# Shaping an antibody interface against ThiS

The starting design is an antibody Fv that sits across the strands and neighbouring loops of ThiS, a bacterial sulfur carrier protein. All structures and binding outcomes here are computed predictions, not measurements.

The target sequence: MVNVLVNGEETELDNGLTVAGLVETLGLKSRRVAVELNRDVLSRERWQETTLRERDQIEIVQFVGGG

The starting design: VH: QVQLQQSGPRLVRPSQTLSLTCAISGDSVSKSKILWSWIRQSPSRGLEWLGRTFIFESVINDYAVSVKSRITVNPDTSRNQFTLQLNSVTPEDTALYYCARSILMRYYFDIWGQGTLVTVSS VL: QSALTQPASVSGSPGQSITISCTGTSSNIRYMRHVSWYQQHPDKAPKVLLYEVSKRASGVSSRFSGSKSGNTASLTISGLQAEDQADYHCSSLESSTYYVFGGGTKLTVL

Binder residues are marked VH or VL and numbered sequentially along each chain. VH Phe54, Phe56, Ile60 and Leu104 gather around target Phe63, while VH Met105 lies across the strands. Salt bridges ring this core, joining VH Glu57 and Arg106 to target Arg44 and Glu36, and VL Arg30, Arg33 and Glu52 to target Glu9, Glu59 and Arg39.

1. Is VH K33R + VH M105F + VL R33K a predicted downgrade from the start? No, an upgrade, and all three replacements carry forward. In CDR-H3, VH Phe105 keeps methionine's contacts with target Ala34, Val35, Glu36, Glu59 and Val61, and also reaches Val41. VH residue 33 still touches target Val41, while VL Lys33 keeps the bridge to target Glu59 but loses Asn7 and Gly8. The ring's broader coverage plausibly helps, though its effect is not isolated.

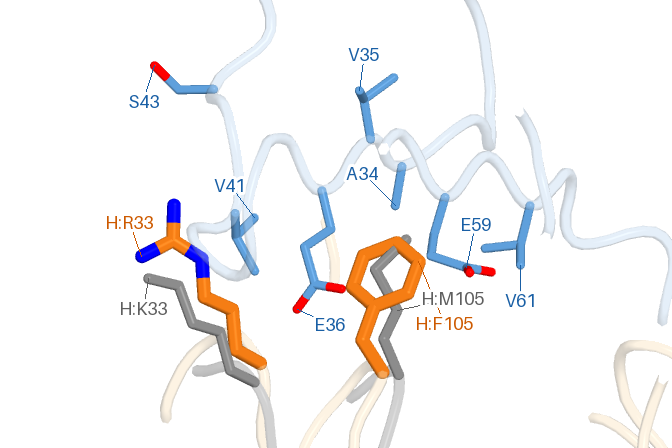
VH M105F and VH K33R near target Ala34, Val41 and Val61, with old side chains gray, new ones orange and target residues blue. Each close-up shows one of several predicted models, with close polar atoms joined by dashes; the description keeps to bonds found in a majority of the models.

2. Does VH R52Q + VH F54R + VH I60L bring stronger predicted binding than the best design so far? No, it weakens greatly, and the variant cannot be placed reliably. Beforehand, VH Phe54 and Ile60 rest against target Phe63, and VH Arg52 grazes it. A charged arginine at VH 54 probably suits that nonpolar ring poorly.

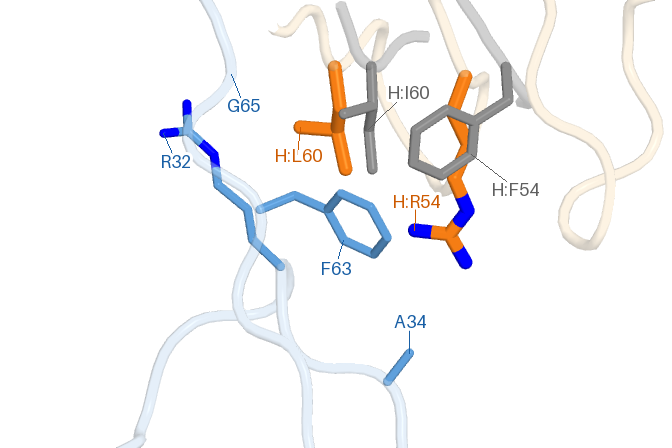
VH I60L and VH F54R near target Arg32, Ala34 and Phe63.

3. Is VH R33K + VH F56L expected to bind more tightly or more loosely than the best design so far? More tightly, so both replacements stay. The restored VH Lys33 still meets target Val41. VH Leu56 keeps phenylalanine's contacts with target Val33, Ala34 and Phe63 and adds Arg32. VH Arg52, Glu57 and Leu104 also settle against target Phe63, Arg44 and Ala34 respectively, suggesting that the smaller side chains let the loops sit closer.

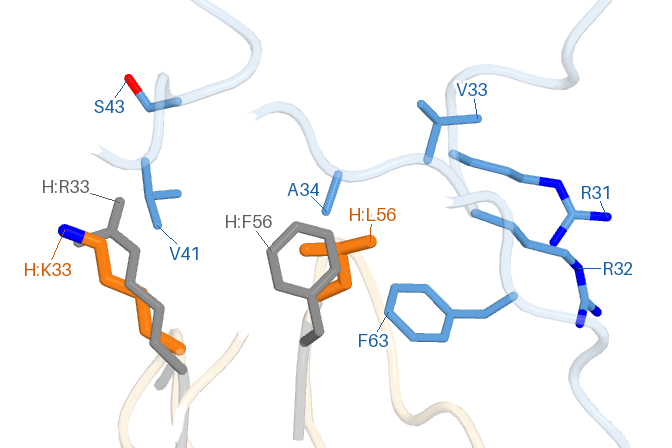
VH F56L and VH R33K near target Arg32, Ala34, Val41 and Phe63.

4. Is modelled binding impaired by VH N61D + VH F105G + VL E52D? Yes, severely, and no trustworthy structure emerges. Glycine removes the ring that covers the target's strands, probably the largest cost. The shorter VL Asp52 may also struggle to reach target Arg39. VH Asn61 bonds to target Gly66 through its backbone, which aspartate could in principle still do.

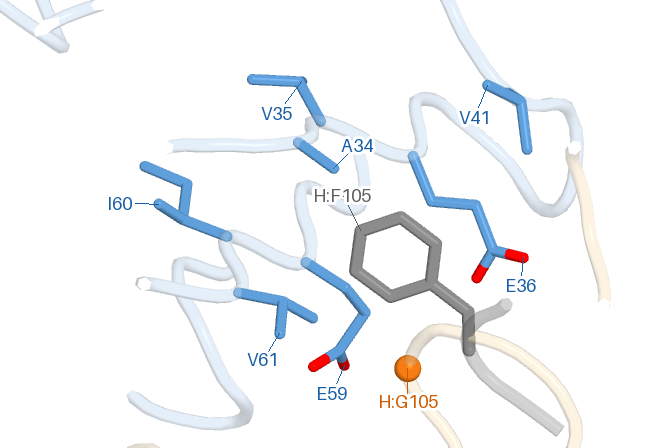
VH F105G near target Ala34, Val41 and Val61.

5. True or false: VH F54M + VL E52Y would boost predicted affinity? False; it drops sharply, leaving the binding position uncertain. The variant gives up both an aromatic partner for target Phe63 and the negative charge that pairs with target Arg39. Either loss could be responsible.

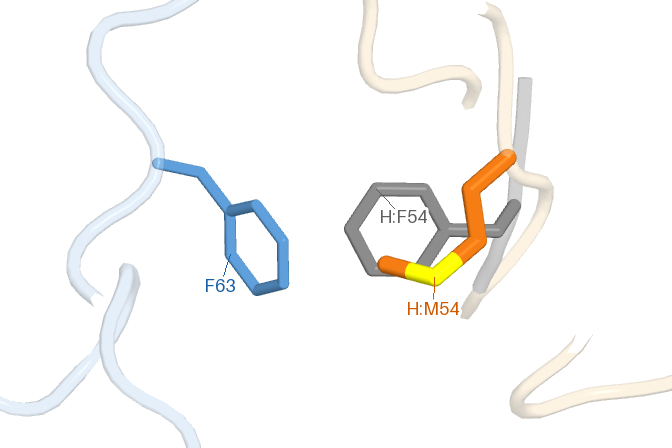
VH F54M beside target Phe63.

6. Should VH I60Y + VH R106Y count as a computed downgrade? Yes, a large one, with no dependable placement. In the best design so far, VH Ile60 lies against target Arg32 and Phe63, and VH Arg106 pairs with target Glu36. Tyrosine may crowd the first site. At the second, it removes a positive charge near target Arg39 but also forfeits the salt bridge.

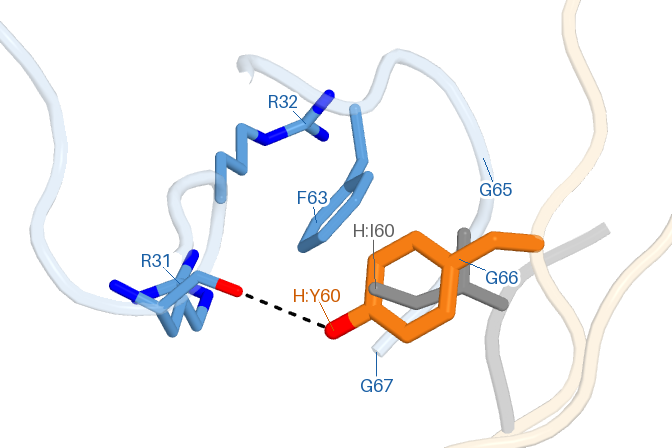
VH I60Y near target Arg32, Phe63 and Gly65.

7. Does VH Y107I + VL K33Q strengthen predicted binding? No, binding is far weaker and the arrangement unresolved. VH Tyr107 only brushes target Val61, and VL Lys33 by now only skims target Asn7, Gly8 and Glu59. These light contacts do not explain so large a loss, though the tyrosine might support its own loop.

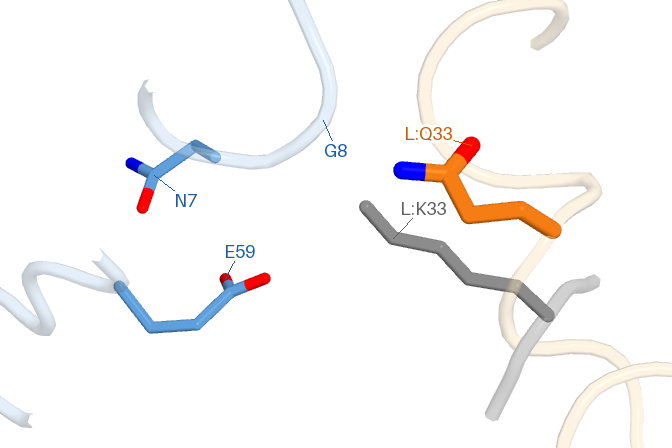
VL K33Q near target Asn7, Gly8 and Glu59.

8. Would VH I34Y + VH L56F + VH F105M hold ThiS more tightly or more loosely? Far more loosely, the prediction says, without settling on a structure. Two replacements restore starting residues, undoing VH Leu56 beside target Arg32 and VH Phe105 over the strands. VH Ile34 has no consistent target contact, so any harm from a bulky tyrosine there may arise within the antibody.

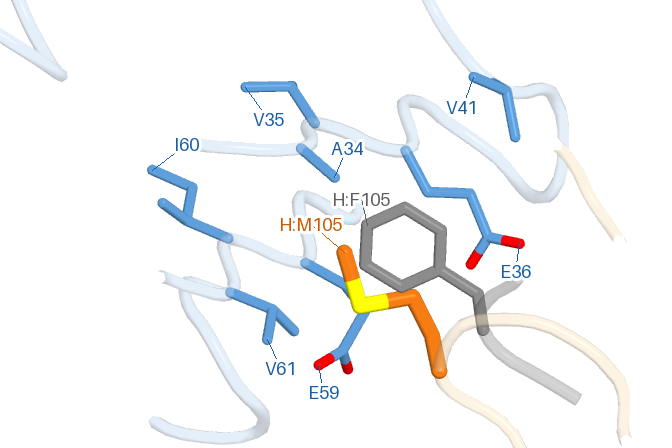
VH F105M near target Ala34, Val41 and Val61.

9. Does expected binding suffer with VH K33M + VH F105L + VL K55T? Yes, heavily, and the new contacts cannot be read reliably. VH Lys33 and Phe105 both touch target Val41 beforehand, and leucine may be too small to span the ring's patch. Threonine removes a positive charge near target Arg39, but any relief is outweighed.

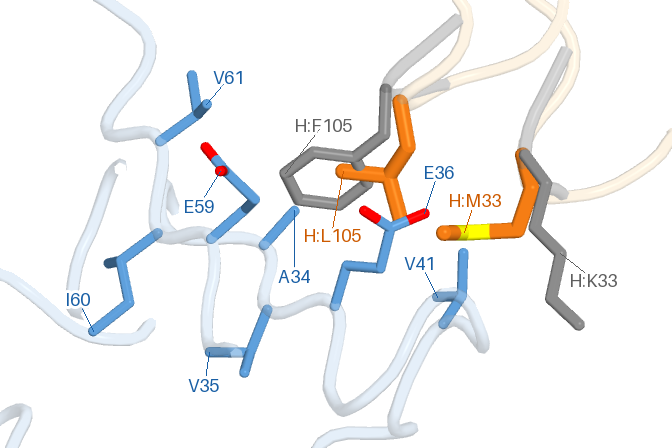
VH F105L and VH K33M, laid onto the earlier design's pose, near target Val41 and Val61.

10. True or false: computed affinity rises with VH E57R + VH N61D + VH F105Y? False; it falls steeply, with no clear binding geometry. VH Glu57 pairs with target Arg44, so arginine would likely turn attraction into repulsion. Tyrosine adds a hydroxyl that may be awkward to bury against the strands, and aspartate adds charge beside the backbone bond to target Gly66.

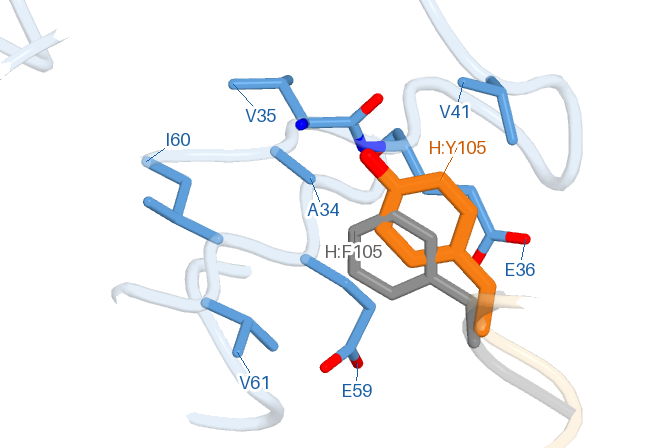
VH F105Y, laid onto the earlier design's pose, near target Glu36, Glu59 and Val61.

11. Is VL K33R + VL S96P + VL T97L a step down in predicted binding? No, a step up, and all three replacements carry forward. Where lysine makes only glancing contact, VL Arg33 rests against target Asn7, hydrogen-bonds to its backbone and bridges to target Glu59. Arginine's longer reach and broad charged tip plausibly help. VL Leu97 touches target Phe63 as threonine does, while VL Pro96 loses faint contacts with target Val61 and Gln62 but may stiffen CDR-L3. Their separate contributions are unknown.

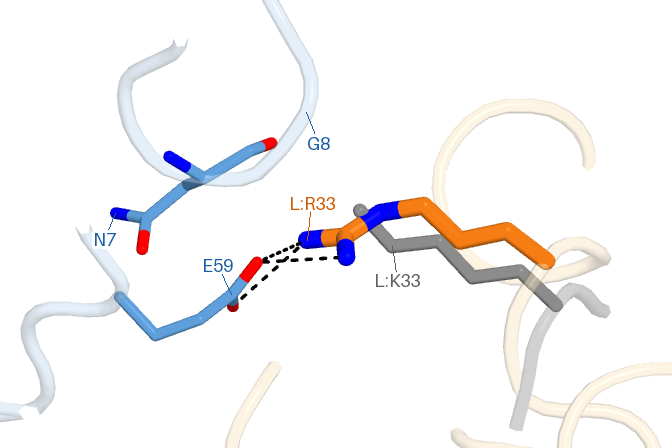
VL K33R near target Asn7, Gly8 and Glu59.

12. Does VH L56Y + VH F105R + VL H34K give stronger modelled binding than the best design so far? No, much weaker, and the complex is poorly defined. Arginine puts a charge where VH Phe105 covers target valines, probably a bad trade despite the nearby glutamates. Tyrosine may crowd VH Leu56's place by target Arg32 and Ala34. VL His34 has no lasting target contact to lose.

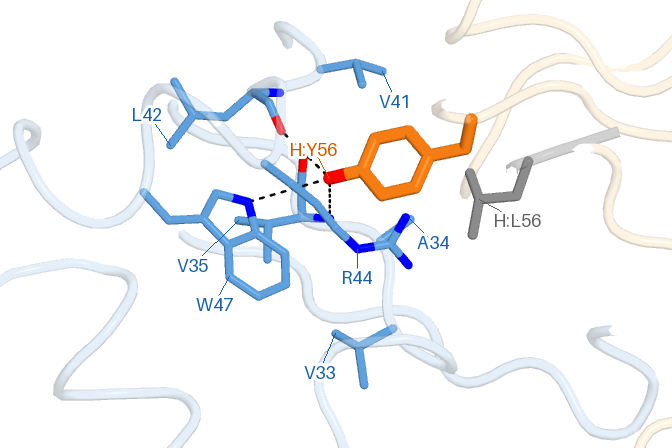
VH L56Y near target Val33, Ala34 and Arg44.

13. Is the predicted grip tighter or looser with VH F54Y + VH L56R + VL K55V? Much looser. VH Tyr54 still meets target Phe63, and VL Val55 removes a like charge near target Arg39. VH Arg56 bonds to the backbone of target Val33 but sits near target Arg44, and both it and VH Ile60 lose target Arg32. Repulsion and lost packing may outweigh new contacts elsewhere with target Phe63, Val64 and Gly67.

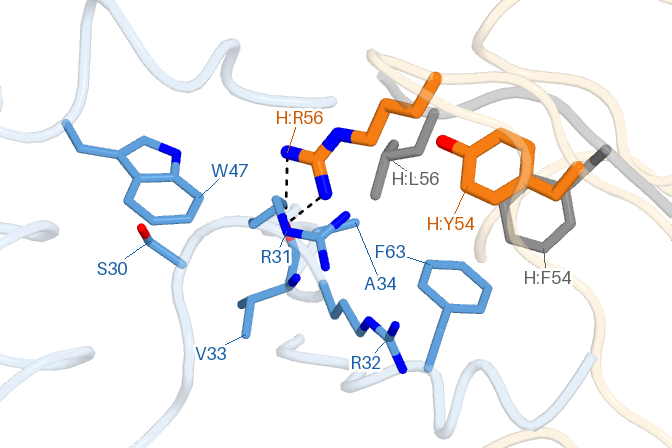
VH L56R and VH F54Y near target Arg32, Val33, Ala34 and Phe63.

14. Is computed binding impaired by VH Y107K + VL P96R? Yes, greatly. VH Lys107 loses tyrosine's faint touch on target Val61, while VL Arg96 just reaches target Val64. Such small contact changes leave the result unexplained, although altered loop shapes are a possibility.

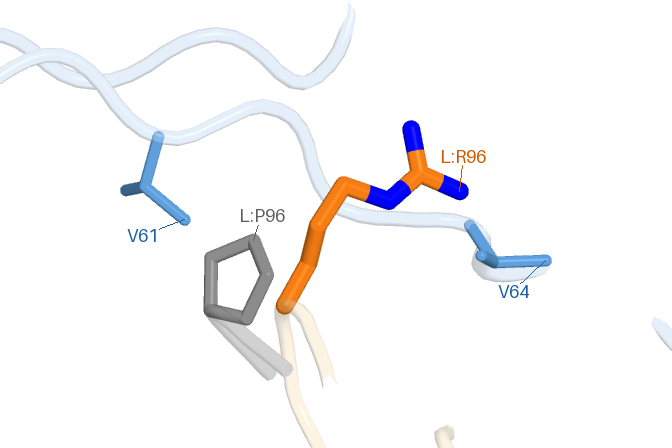
VL P96R near target Val61 and Val64.

15. True or false: VH L104I + VH Y107N + VL E52K raises expected affinity? False; it drops a long way. VL Lys52 turns the salt bridge with target Arg39 into a meeting of like charges, a likely penalty. Packing thins too: VH Ile104 keeps target Phe63 but loses Val41, VH Asn107 misses target Val61, and VH Arg52 slips off target Phe63.

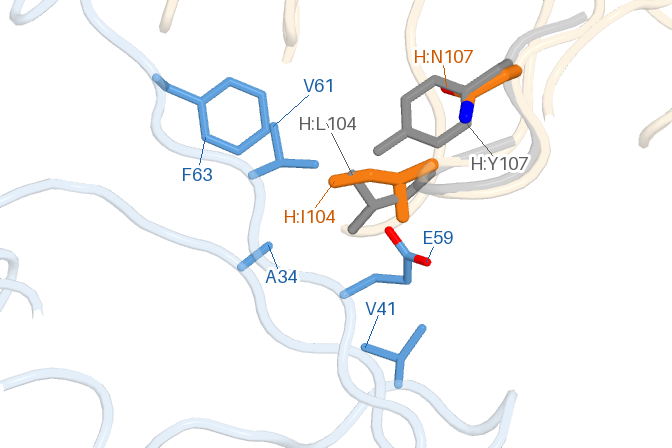
VH L104I and VH Y107N near target Val41, Val61 and Phe63.

16. Should we consider VH F105Y + VL R33S a predicted downgrade? Yes, a major one, with the antibody's position left in doubt. Serine is uncharged and probably too short to reproduce VL Arg33's links to target Asn7 and Glu59. Tyrosine at VH 105 again accompanies a loss, but again alongside the removal of a salt bridge, so its own effect is unclear.

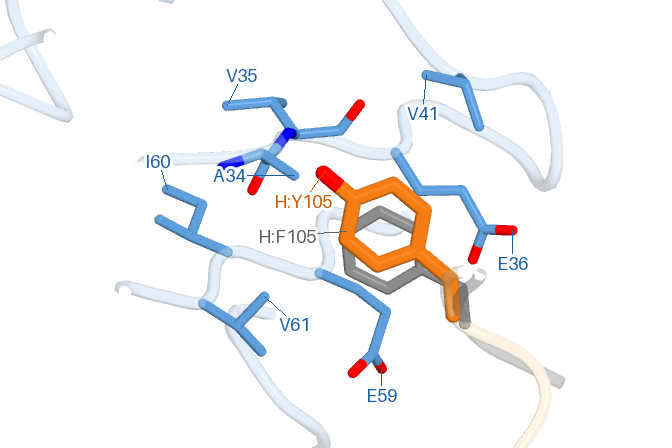
VH F105Y, laid onto the earlier design's pose, near target Val35, Glu36 and Glu59.

17. Does VH K33R + VH L56F + VH F105M produce stronger computed binding? No, it weakens considerably. VH Arg33 keeps target Val41, but VH Met105 loses it. VH Phe56 trades target Arg32 for Val33, and VH Arg52 leaves target Phe63. A new hydrogen bond from VH Arg106 to the backbone of target Arg39 apparently cannot offset the poorer packing.

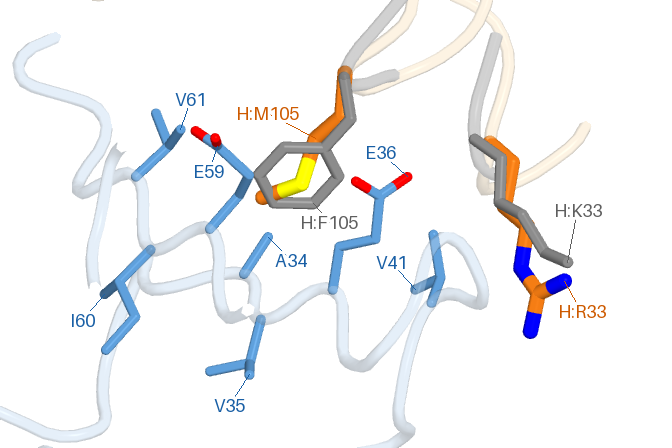
VH F105M and VH K33R near target Ala34, Val41 and Val61.

The best design overall comes from round 11 and is predicted to bind far better than the start, with a confidently modelled interface. Its net replacements are VH F56L + VH M105F + VL S96P + VL T97L.

The final design: VH: QVQLQQSGPRLVRPSQTLSLTCAISGDSVSKSKILWSWIRQSPSRGLEWLGRTFILESVINDYAVSVKSRITVNPDTSRNQFTLQLNSVTPEDTALYYCARSILFRYYFDIWGQGTLVTVSS VL: QSALTQPASVSGSPGQSITISCTGTSSNIRYMRHVSWYQQHPDKAPKVLLYEVSKRASGVSSRFSGSKSGNTASLTISGLQAEDQADYHCSSLESPLYYVFGGGTKLTVL

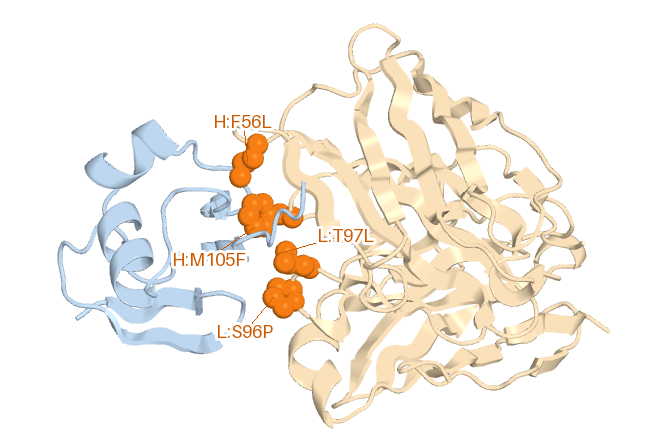
The whole final complex, with ThiS pale blue, the binder pale orange and side chains that differ from the start as orange spheres.

Every round changes several residues, so the target's preferences at single positions are inferences. The predictions favor a nonpolar core, with phenylalanine at VH 105 spanning target Ala34, Val41 and Val61. Around target Phe63 they favor aromatic VH Phe54 and aliphatic VH Ile60, VH Leu104 and VL Leu97, joined by VH Arg52. A compact leucine at VH 56 suits the spot beside target Arg32 and Ala34.

At the rim, they favor complementary charges: arginines at VL 30, VL 33 and VH 106 for target Glu9, Glu59 and Glu36, and glutamates at VH 57 and VL 52 for target Arg44 and Arg39. VH Asn61 and Asp62 hydrogen-bond to the backbone of the target's tail. The predictions argue against reversing those paired charges, putting arginine at VH 54, 56 or 105, shrinking VH Phe105, or treating VH Tyr107 as expendable because its target contact is slight.